The target is a MULE transposase domain-containing protein from Macrosiphini, and the binder is a 94-residue minibinder.

Target sequence: MAYTYPWTSAESSMRKARRAHVPVLPETLNALGEMLEEQENLIQCKGHRFFQECIVDGNGQAHVMFACSEVINDVILNEGTELHADATFKVIPSMPKCRQLFIMHIIIQNHSVPICYIIMESKTQNAYLTVLTSFKSIFPNVKPSVIMTDYEVGLKNAFSIVYPDAILVSCWFHYVQASI

Starting binder, the first reference: NDDFDDFSDDIEDMEDEMESFREDLKDLVEENDLEELRDELEEAGFSEEFIDFIIDAVDEYLEDSDDDDDDDDEDFLDLLLVVLAIIAFHLKHV

Here is the predicted structure of the unmutated complex.
């Protein structure tokens, strides 16, 4: 019984040799993006890639995007798409160079379906513009008529540039009303 | 604004689920319980080949932690665990 750990460690090394030089844990979000590129065929949803792209913005900050085309295609509406965007720090630990998890949802029949997850190194207007431009390029069939988002000027500006025909709705009214 | 309240609740539930999964995985890594870590990833629906990759990366992390007192290594583990939480959430709900 006692010494099974040494042969378990050897078994793990043999599996690693099959994969040929598995990289160490990523030191940056850009390094994470490179690792995910190498392993993208192992990260799939319904037979399609889930990791999409590591995107570098105009300030040199990296952002990592996950989305599944099959999920997106299932929820796109012909007459208009309501898109909701949210950013959270709750899932993201306070680590260097990770600011937030940005998630976009499509609302269909009173259900929120997450369609895109972006780990962002920064939350500047340039970062939002960069990731939204990339998302539109990858998924041009997403054509929102309404975009609801948290109150954040840089995000609202980026949405208005990327989706100029969409009606932007902000959560400011709820926040202001609760504060009064 | 019943629709907004429903959306806000859904987002909070999603965030809680991802955070809980990430923290559960981190506890397993800190306990050096790689067998249970593998079981959790299998239950979450990860492919066998990707699980092997994750376990190898974590095993190397644990070996380096014994030799080195570097806080930056914990941040890199946390980044990997966020990715796993995103994938696990997606696989469960699609």

Every structure and every effect on binding described here was computed by a structure prediction model; none was measured in a laboratory.

## Trial 1: H90->I, V94->Q

Both mutations sat at the binder's C-terminal end. H90, on helix 4, packed on target residues C45 and F50; V94, in the loop after it, packed on C45 and V71. With both changed, the binder was predicted to bind worse, and the reference stayed as it was. I90 kept C45 and F50 and added Y117. Q94 lost its packing on C45 and V71, and its side chain made an H-bond to the backbone of K46 instead. A likely reason is that polar glutamine suited the greasy surface near V71 less well than valine, though the pair was not separated.

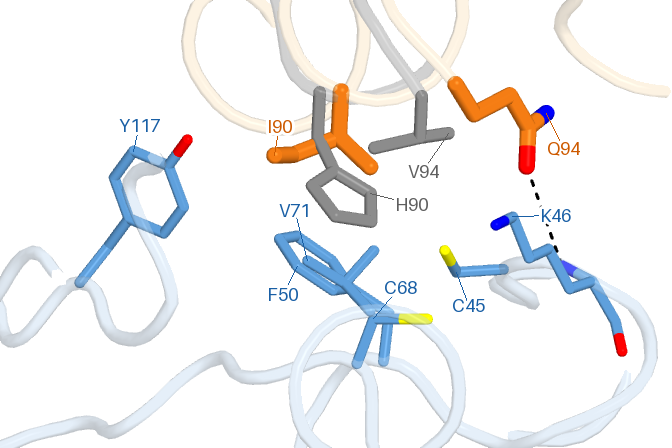
Close-up of H90->I and V94->Q, with the old side chains in gray, the new ones in orange and target residues C45, K46, F50, C68, V71 and Y117 in blue. Here and below, any dashes link polar atoms that lie close in one sampled model; only those that persist from model to model count as bonds in the text.

## Trial 2: E63->Q, F76->Y

E63, on helix 3, had no lasting contact with the target. F76, on helix 4, packed on target residues L25, P26 and E27. The predicted effect of the two mutations together was positive, and the double mutant became the new reference. Q63 still had no lasting target contact, while Y76 kept L25 and E27 but not P26. On helix 1, D10 gained an H-bond to target H111. Tyrosine keeps the aromatic ring and adds a polar hydroxyl, which may suit a site with both greasy and charged neighbours, but the contacts do not settle which mutation helped.

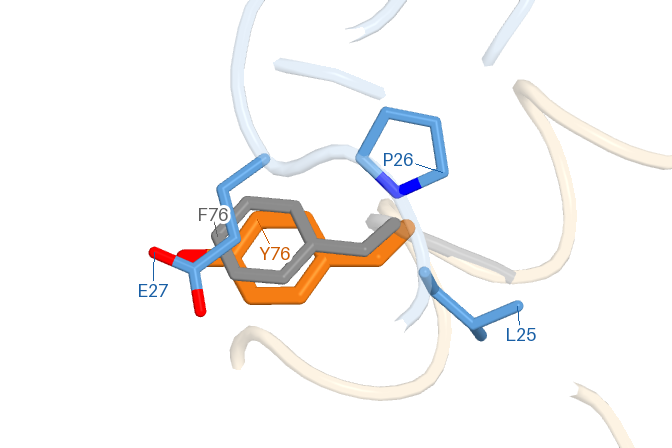
Close-up of F76->Y with target residues L25, P26 and E27.

## Trial 3: S8->E, D72->E

Neither S8, on helix 1, nor D72, near the start of helix 4, had a lasting contact with the target. The pair was predicted to be neutral, so the reference was unchanged. E8 only grazed target H84, and E72 still reached nothing. Small shifts appeared elsewhere on helix 1: F7 gained N110, while D10 lost its H-bond to H111. The new acidic side chains probably mattered little because they had so little of the target to work on.

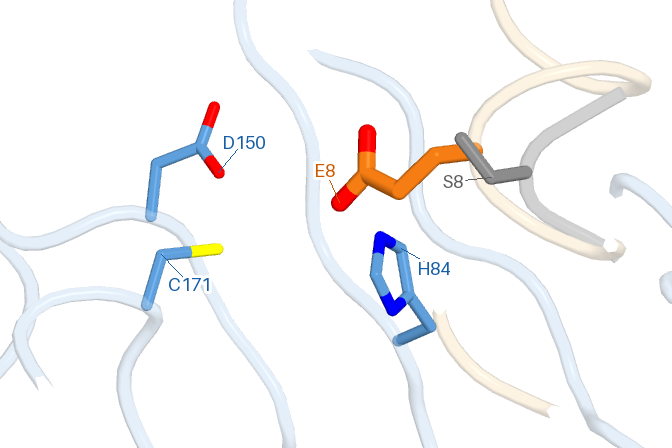
Close-up of S8->E with target residues H84, D150 and C171.

## Trial 4: S47->V, D78->L

The side chain of S47, in the loop before helix 3, made an H-bond to the backbone of target L42. D78, on helix 4, made H-bonds to both the side chain and the backbone of target S94. Replacing both polar residues with greasy ones left the modelled interaction about as strong as before, and the reference was kept. V47 packed on L42, and L78 packed on P93 and M95. The new hydrophobic contacts may have roughly paid for the lost H-bonds.

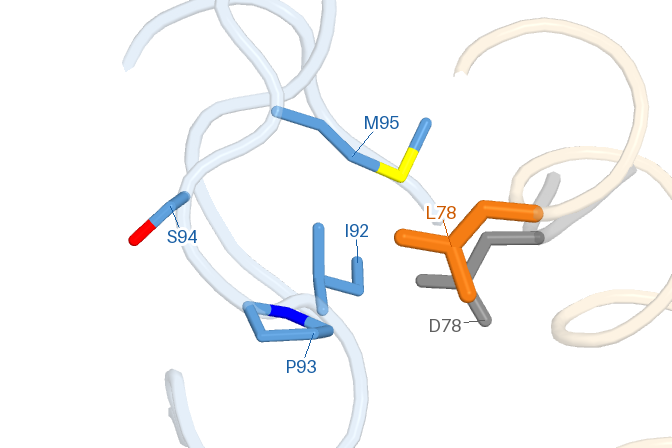
Close-up of D78->L with target residues I92, P93, S94 and M95.

## Trial 5: D75->E, V83->A, V94->F

On helix 4, D75 packed on target S94 and M95, and V83 packed on L32 and F66. In the C-terminal loop, V94 packed on C45, K46 and V71. With all three mutations in place, the modelled interaction got stronger, and the triple mutant became the new reference. E75 packed on M95 and P96, and A83 kept only L32. F94 packed on V71, V113 and P114, while its backbone made an H-bond to K46. The larger aromatic side chain at 94 plausibly covered more hydrophobic surface, but no trial isolated it from the other two.

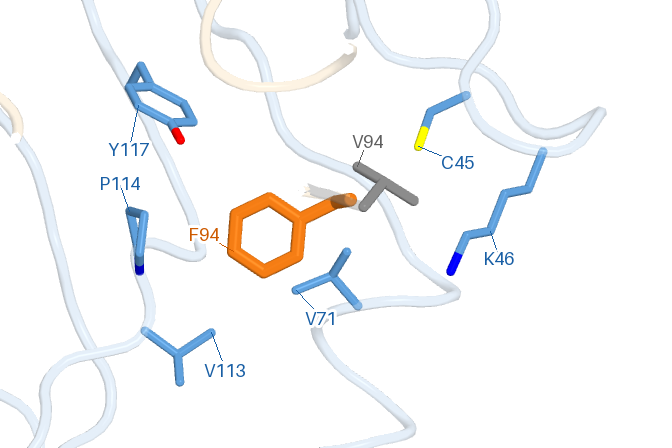
Close-up of V94->F with target residues C45, K46, V71, V113, P114 and Y117.

## Trial 6: F4->V, E19->I, L91->Q

In the reference, F4, near the start of helix 1, had no lasting target contact. E19, farther along that helix, packed on target K90, and L91, near the end of helix 4, touched Q44 only lightly. The combination was predicted to be neutral and was not carried forward. V4 and Q91 made no lasting contacts. I19 packed on K90 and V91, but the neighbouring D16 lost its salt bridge with K90. At position 19, isoleucine suits V91 but gives up a charge opposite to that of K90, so gain and loss may have cancelled.

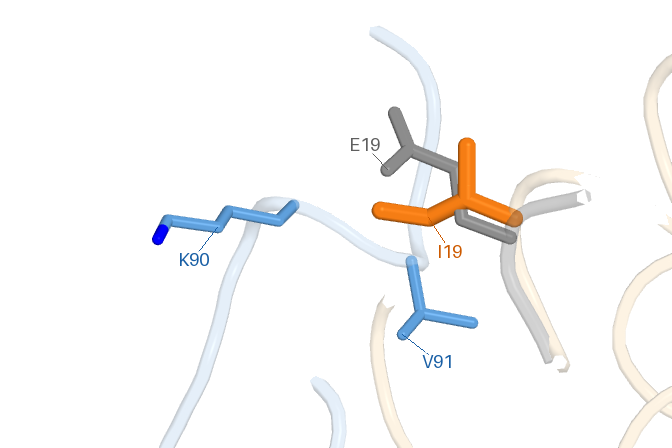
Close-up of E19->I with target residues K90 and V91.

## Trial 7: R22->A, D72->E

R22, on helix 1, packed on target V91 and P93, and its side chain made an H-bond to the backbone of V91. D72 made no lasting contact. Together the mutations were expected to change binding very little, and the reference stood. A22 lost all of R22's lasting contacts, and E72 gained none. On helix 4, Y76 also lost P26, and D78 lost P93. The contacts do not explain why losing the arginine cost so little.

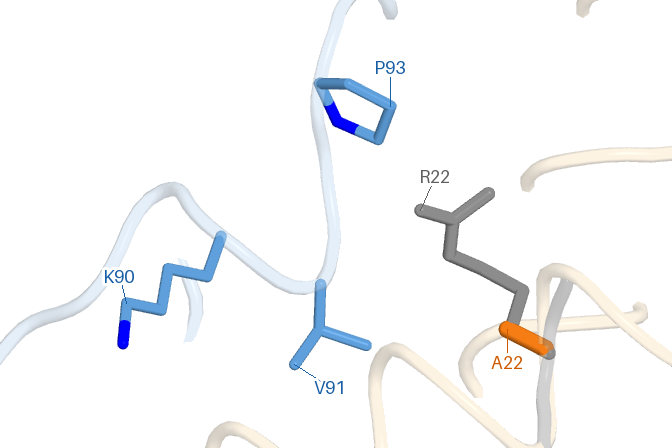
Close-up of R22->A with target residues K90, V91 and P93.

## Trial 8: E19->A, S47->K

E19 packed on target K90, and the side chain of S47 made an H-bond to the backbone of L42. No clear effect on binding was predicted for the pair, and the reference remained in place. A19 packed on both K90 and V91, while K47 packed on L42 without the H-bond. Small, uncharged alanine gave up the attraction to K90 but sat acceptably beside V91, which may be why little changed.

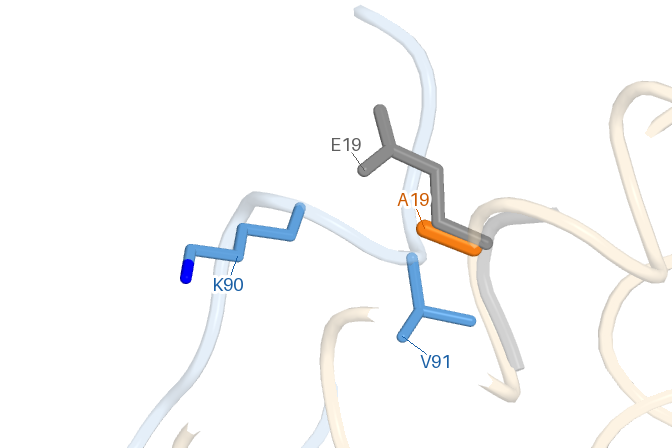
Close-up of E19->A with target residues K90 and V91.

## Trial 9: D3->P, L79->N, F89->W

D3, in the N-terminal loop, had no lasting target contact. On helix 4, L79 packed on target P26, T28, L29 and L32, and F89 lightly touched P114 and Y117. The predicted effect was neither positive nor negative, and the reference did not change. P3 still made no lasting contact, and W89 packed on P114. The N79 side chain made H-bonds to the backbone of P26 and to R99, while nearby E75 formed a salt bridge with R99. These polar contacts may have made up for the lost leucine packing.

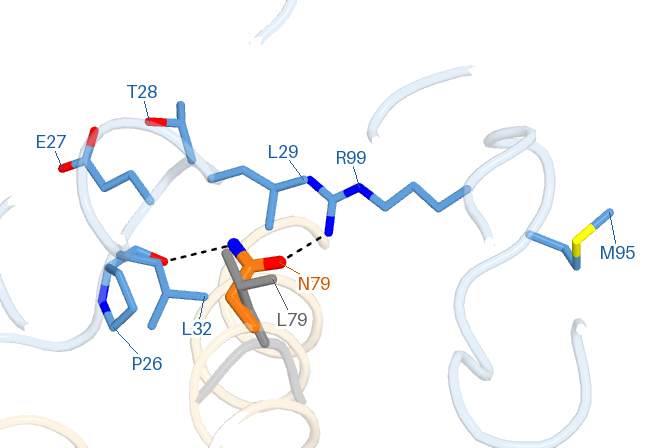
Close-up of L79->N with target residues P26, E27, T28, L29, L32, M95 and R99.

## Trial 10: D6->T, R22->A, L79->N

D6, on helix 1, packed on target N110. R22 packed on V91 and P93 and made a side-chain H-bond to the backbone of V91; L79 packed on P26, T28, L29 and L32. The triple mutant was predicted to bind about as well as the reference, which was retained. T6 packed on N110 and H111, A22 only brushed V91, and the N79 side chain made an H-bond to the backbone of P26. Threonine can serve the polar N110 and H111 without a charge, but the contacts do not show what offset the other losses.

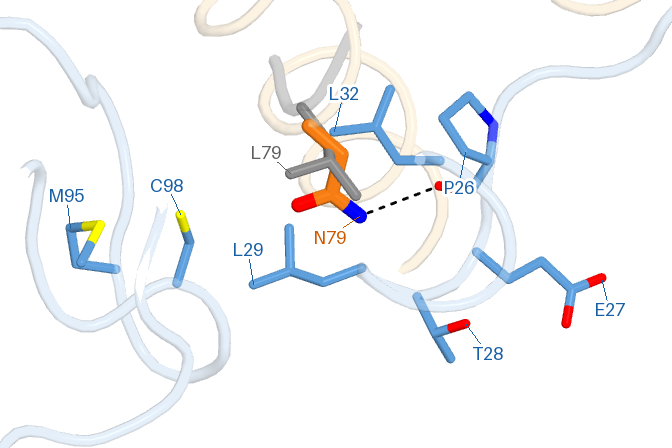
Close-up of L79->N with target residues P26, E27, T28, L29, L32, M95 and C98.

## Trial 11: E19->A, D72->E

E19 packed on target K90, and D72 had no lasting contact. This pair was predicted neither to stabilize nor to destabilize the complex noticeably, so the reference was kept. A19 packed on K90 and V91, and E72 remained without a lasting contact. As D72->E preserves the negative charge and touches nothing, it probably contributed little.

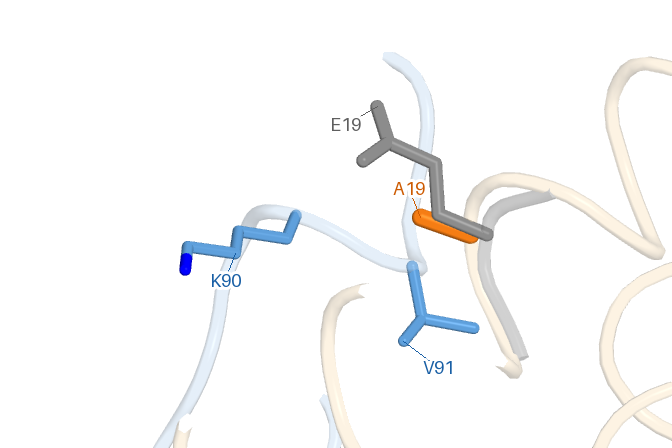
Close-up of E19->A with target residues K90 and V91.

## Trial 12: S8->E, E19->A

Both mutations were on helix 1. S8 grazed target F173, and E19 packed on K90. Once more the prediction was neutral, and neither mutation was carried forward. E8 made no lasting contact, A19 kept K90 without adding V91, and R22 lost its packing on V91. Position 8 seems to have too little contact with the target for its charge to count for much.

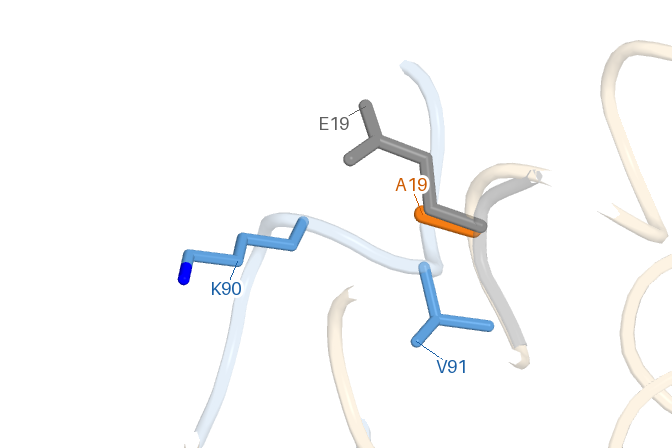
Close-up of E19->A with target residues K90 and V91.

## Trial 13: L28->Y, E60->D, L79->N

L28, on helix 1, had no lasting target contact. E60, on helix 3, packed on target V22, and L79, on helix 4, packed on P26, T28, L29 and L32. The three mutations were predicted to be strongly deleterious, and the reference was kept. The binder settled in a different pose, in which Y28 and D60 had no lasting contacts and N79 only lightly touched L25, P93, S94 and M95. L79->N had been neutral in two earlier combinations, so it seems unlikely to explain the drop alone. Larger, more polar Y28 may have disturbed the binder's own packing, but the contacts cannot confirm this.

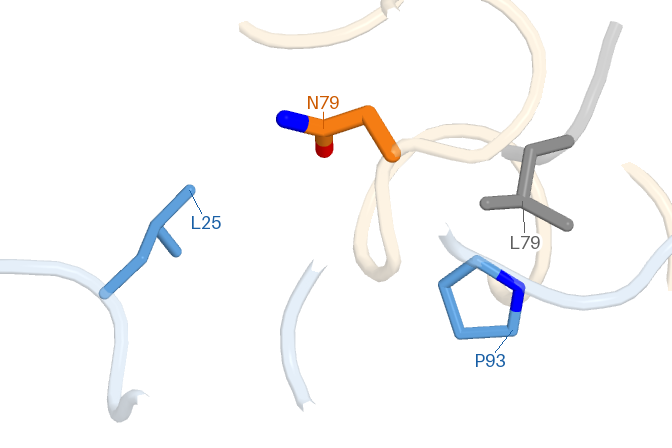
Close-up of L79->N, with the old binder laid onto the new pose and target residues L25 and P93.

## Trial 14: F7->P, S8->E

F7, on helix 1, packed on target H84, I107, H111, S112 and M148, and shared a backbone-to-backbone H-bond with N110. Its neighbour S8 only grazed F173. Despite the size of the change at position 7, the pair was predicted to be neutral, and the reference stayed. P7 packed on just I107 and N110, while E8 now packed on H84. The new E8 contact may have covered part of the loss, but the contacts do not fully explain the result.

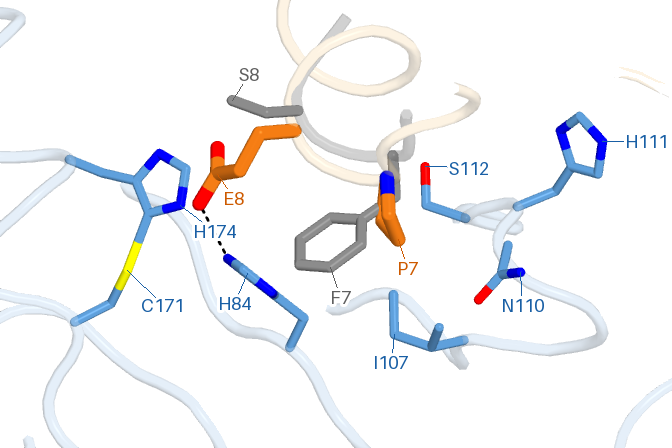
Close-up of F7->P and S8->E with target residues H84, I107, N110, H111, S112, C171 and H174.

## Trial 15: E19->A, A57->I, L79->N

E19 packed on target K90; A57, on helix 3, packed on P23; and L79 packed on P26, T28, L29 and L32. Taken together, the mutations left predicted binding essentially level, so the reference was not replaced. A19 packed on K90 and V91, I57 reached P23, V24 and L25, and N79 kept only L29. The larger greasy side chain at 57 may have compensated for the contacts lost at 79.

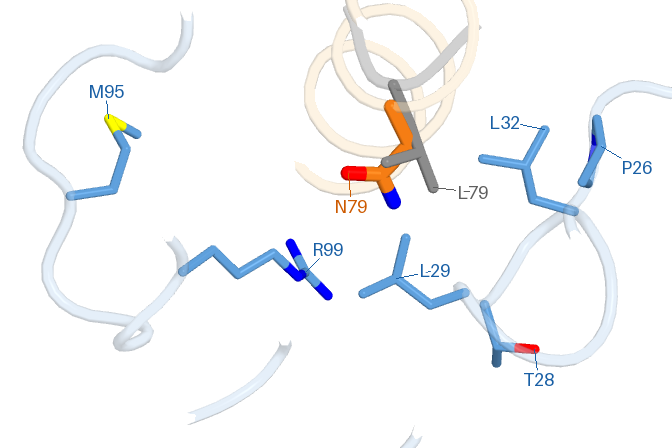
Close-up of L79->N with target residues P26, T28, L29, L32, M95 and R99.

## Trial 16: F7->V, E60->Q, V82->A

F7 had the same contacts as in trial 14. E60 packed on target V22, and V82, on helix 4, packed on V91, I92 and I119. The modelled interaction neither strengthened nor weakened clearly, and the reference was held. V7 packed on I107, N110 and H111, Q60 kept V22, and A82 kept only V91. D3 gained packing and an H-bond with N110, which may have offset some of the hydrophobic contact lost when two side chains were trimmed.

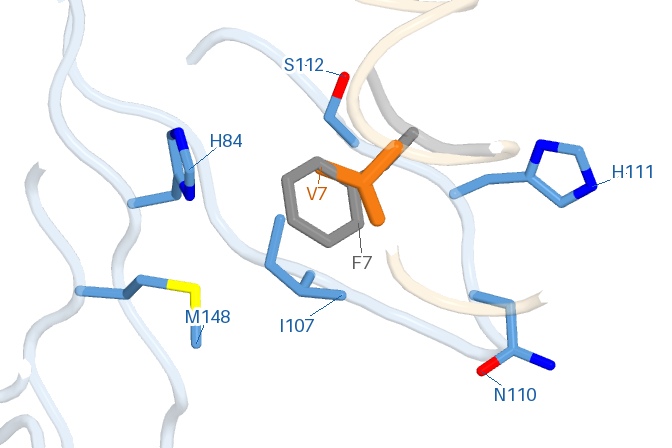
Close-up of F7->V with target residues H84, I107, N110, H111, S112 and M148.

## Trial 17: F50->K, Y76->W, A83->V

F50, on helix 3, packed on target Q39, L42 and I43. On helix 4, Y76 packed on L25, P26 and E27, and A83 packed on L32. The set was predicted to destabilize the complex, and the reference stayed in place. The K50 side chain made H-bonds to the backbones of N41 and Q44 but lost I43. W76 packed on L25 and P26, with a side-chain H-bond to the backbone of P26, and V83 packed on F66 instead of L32. Putting a charged lysine where an aromatic ring had covered L42 and I43 is a plausible cause, though the three mutations were not tested apart.

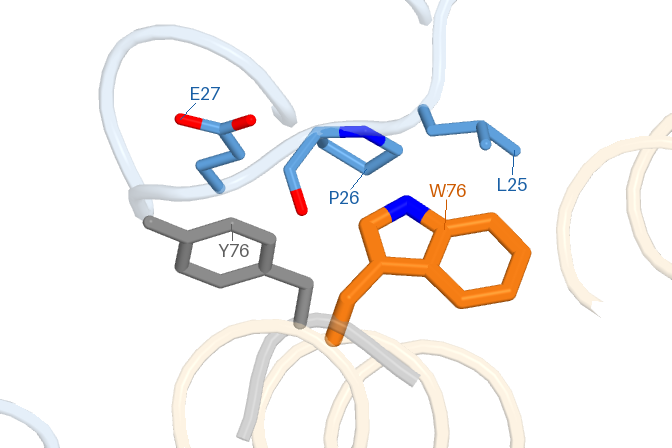
Close-up of Y76->W with target residues L25, P26 and E27.

## The best design and its lessons

The best design was the reference set in trial 5. It carries E63->Q, D75->E, F76->Y, V83->A and V94->F, and is predicted to bind better than the starting binder.

Final binder: NDDFDDFSDDIEDMEDEMESFREDLKDLVEENDLEELRDELEEAGFSEEFIDFIIDAVDEYLQDSDDDDDDDDEEYLDLLLVALAIIAFHLKHF

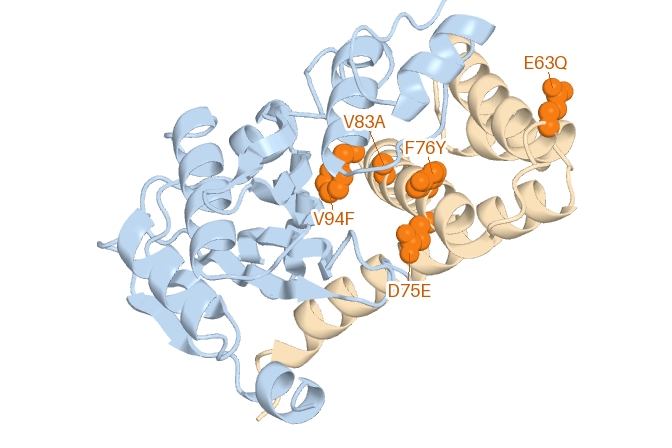
The whole final complex, with the target in pale blue, the binder in pale orange and the side chains that differ from the start as orange spheres.

The predictions favor a binder that lays greasy side chains along this largely hydrophobic site. On helix 4, V82, I86 and I87 cover target residues such as I43, F50, F66, V91 and I119. On helix 3, F50 and F53 cover M35, L42 and their neighbours. On helix 1, F7, I11 and M14 face a more mixed patch that includes H84, H105 and P114. Of these, only F7, F50 and V82 were mutated, so the importance of the rest is inferred from their contacts.

At position 94, the predictions lean toward a large hydrophobic side chain: phenylalanine came with a gain and glutamine with a loss, each alongside other mutations. An aromatic residue looks sensible at 76, where tyrosine was part of an improvement. At 50, lysine is best avoided, since it appeared in a weaker combination.

Other positions look forgiving. Position 19 accepted glutamate, alanine or isoleucine beside K90 and V91, and R22->A was neutral in both its trials. Valine and proline at 7, and alanine at 82, were also tolerated in their combinations. Asparagine at 79 was neutral in three combinations but present in the one that collapsed, so leucine remains the safer choice.

Finally, a residue that does not touch the target is not automatically free to change. L28->Y and E60->D both appeared only in the trial that lost the pose, and either, or the two together, may be to blame.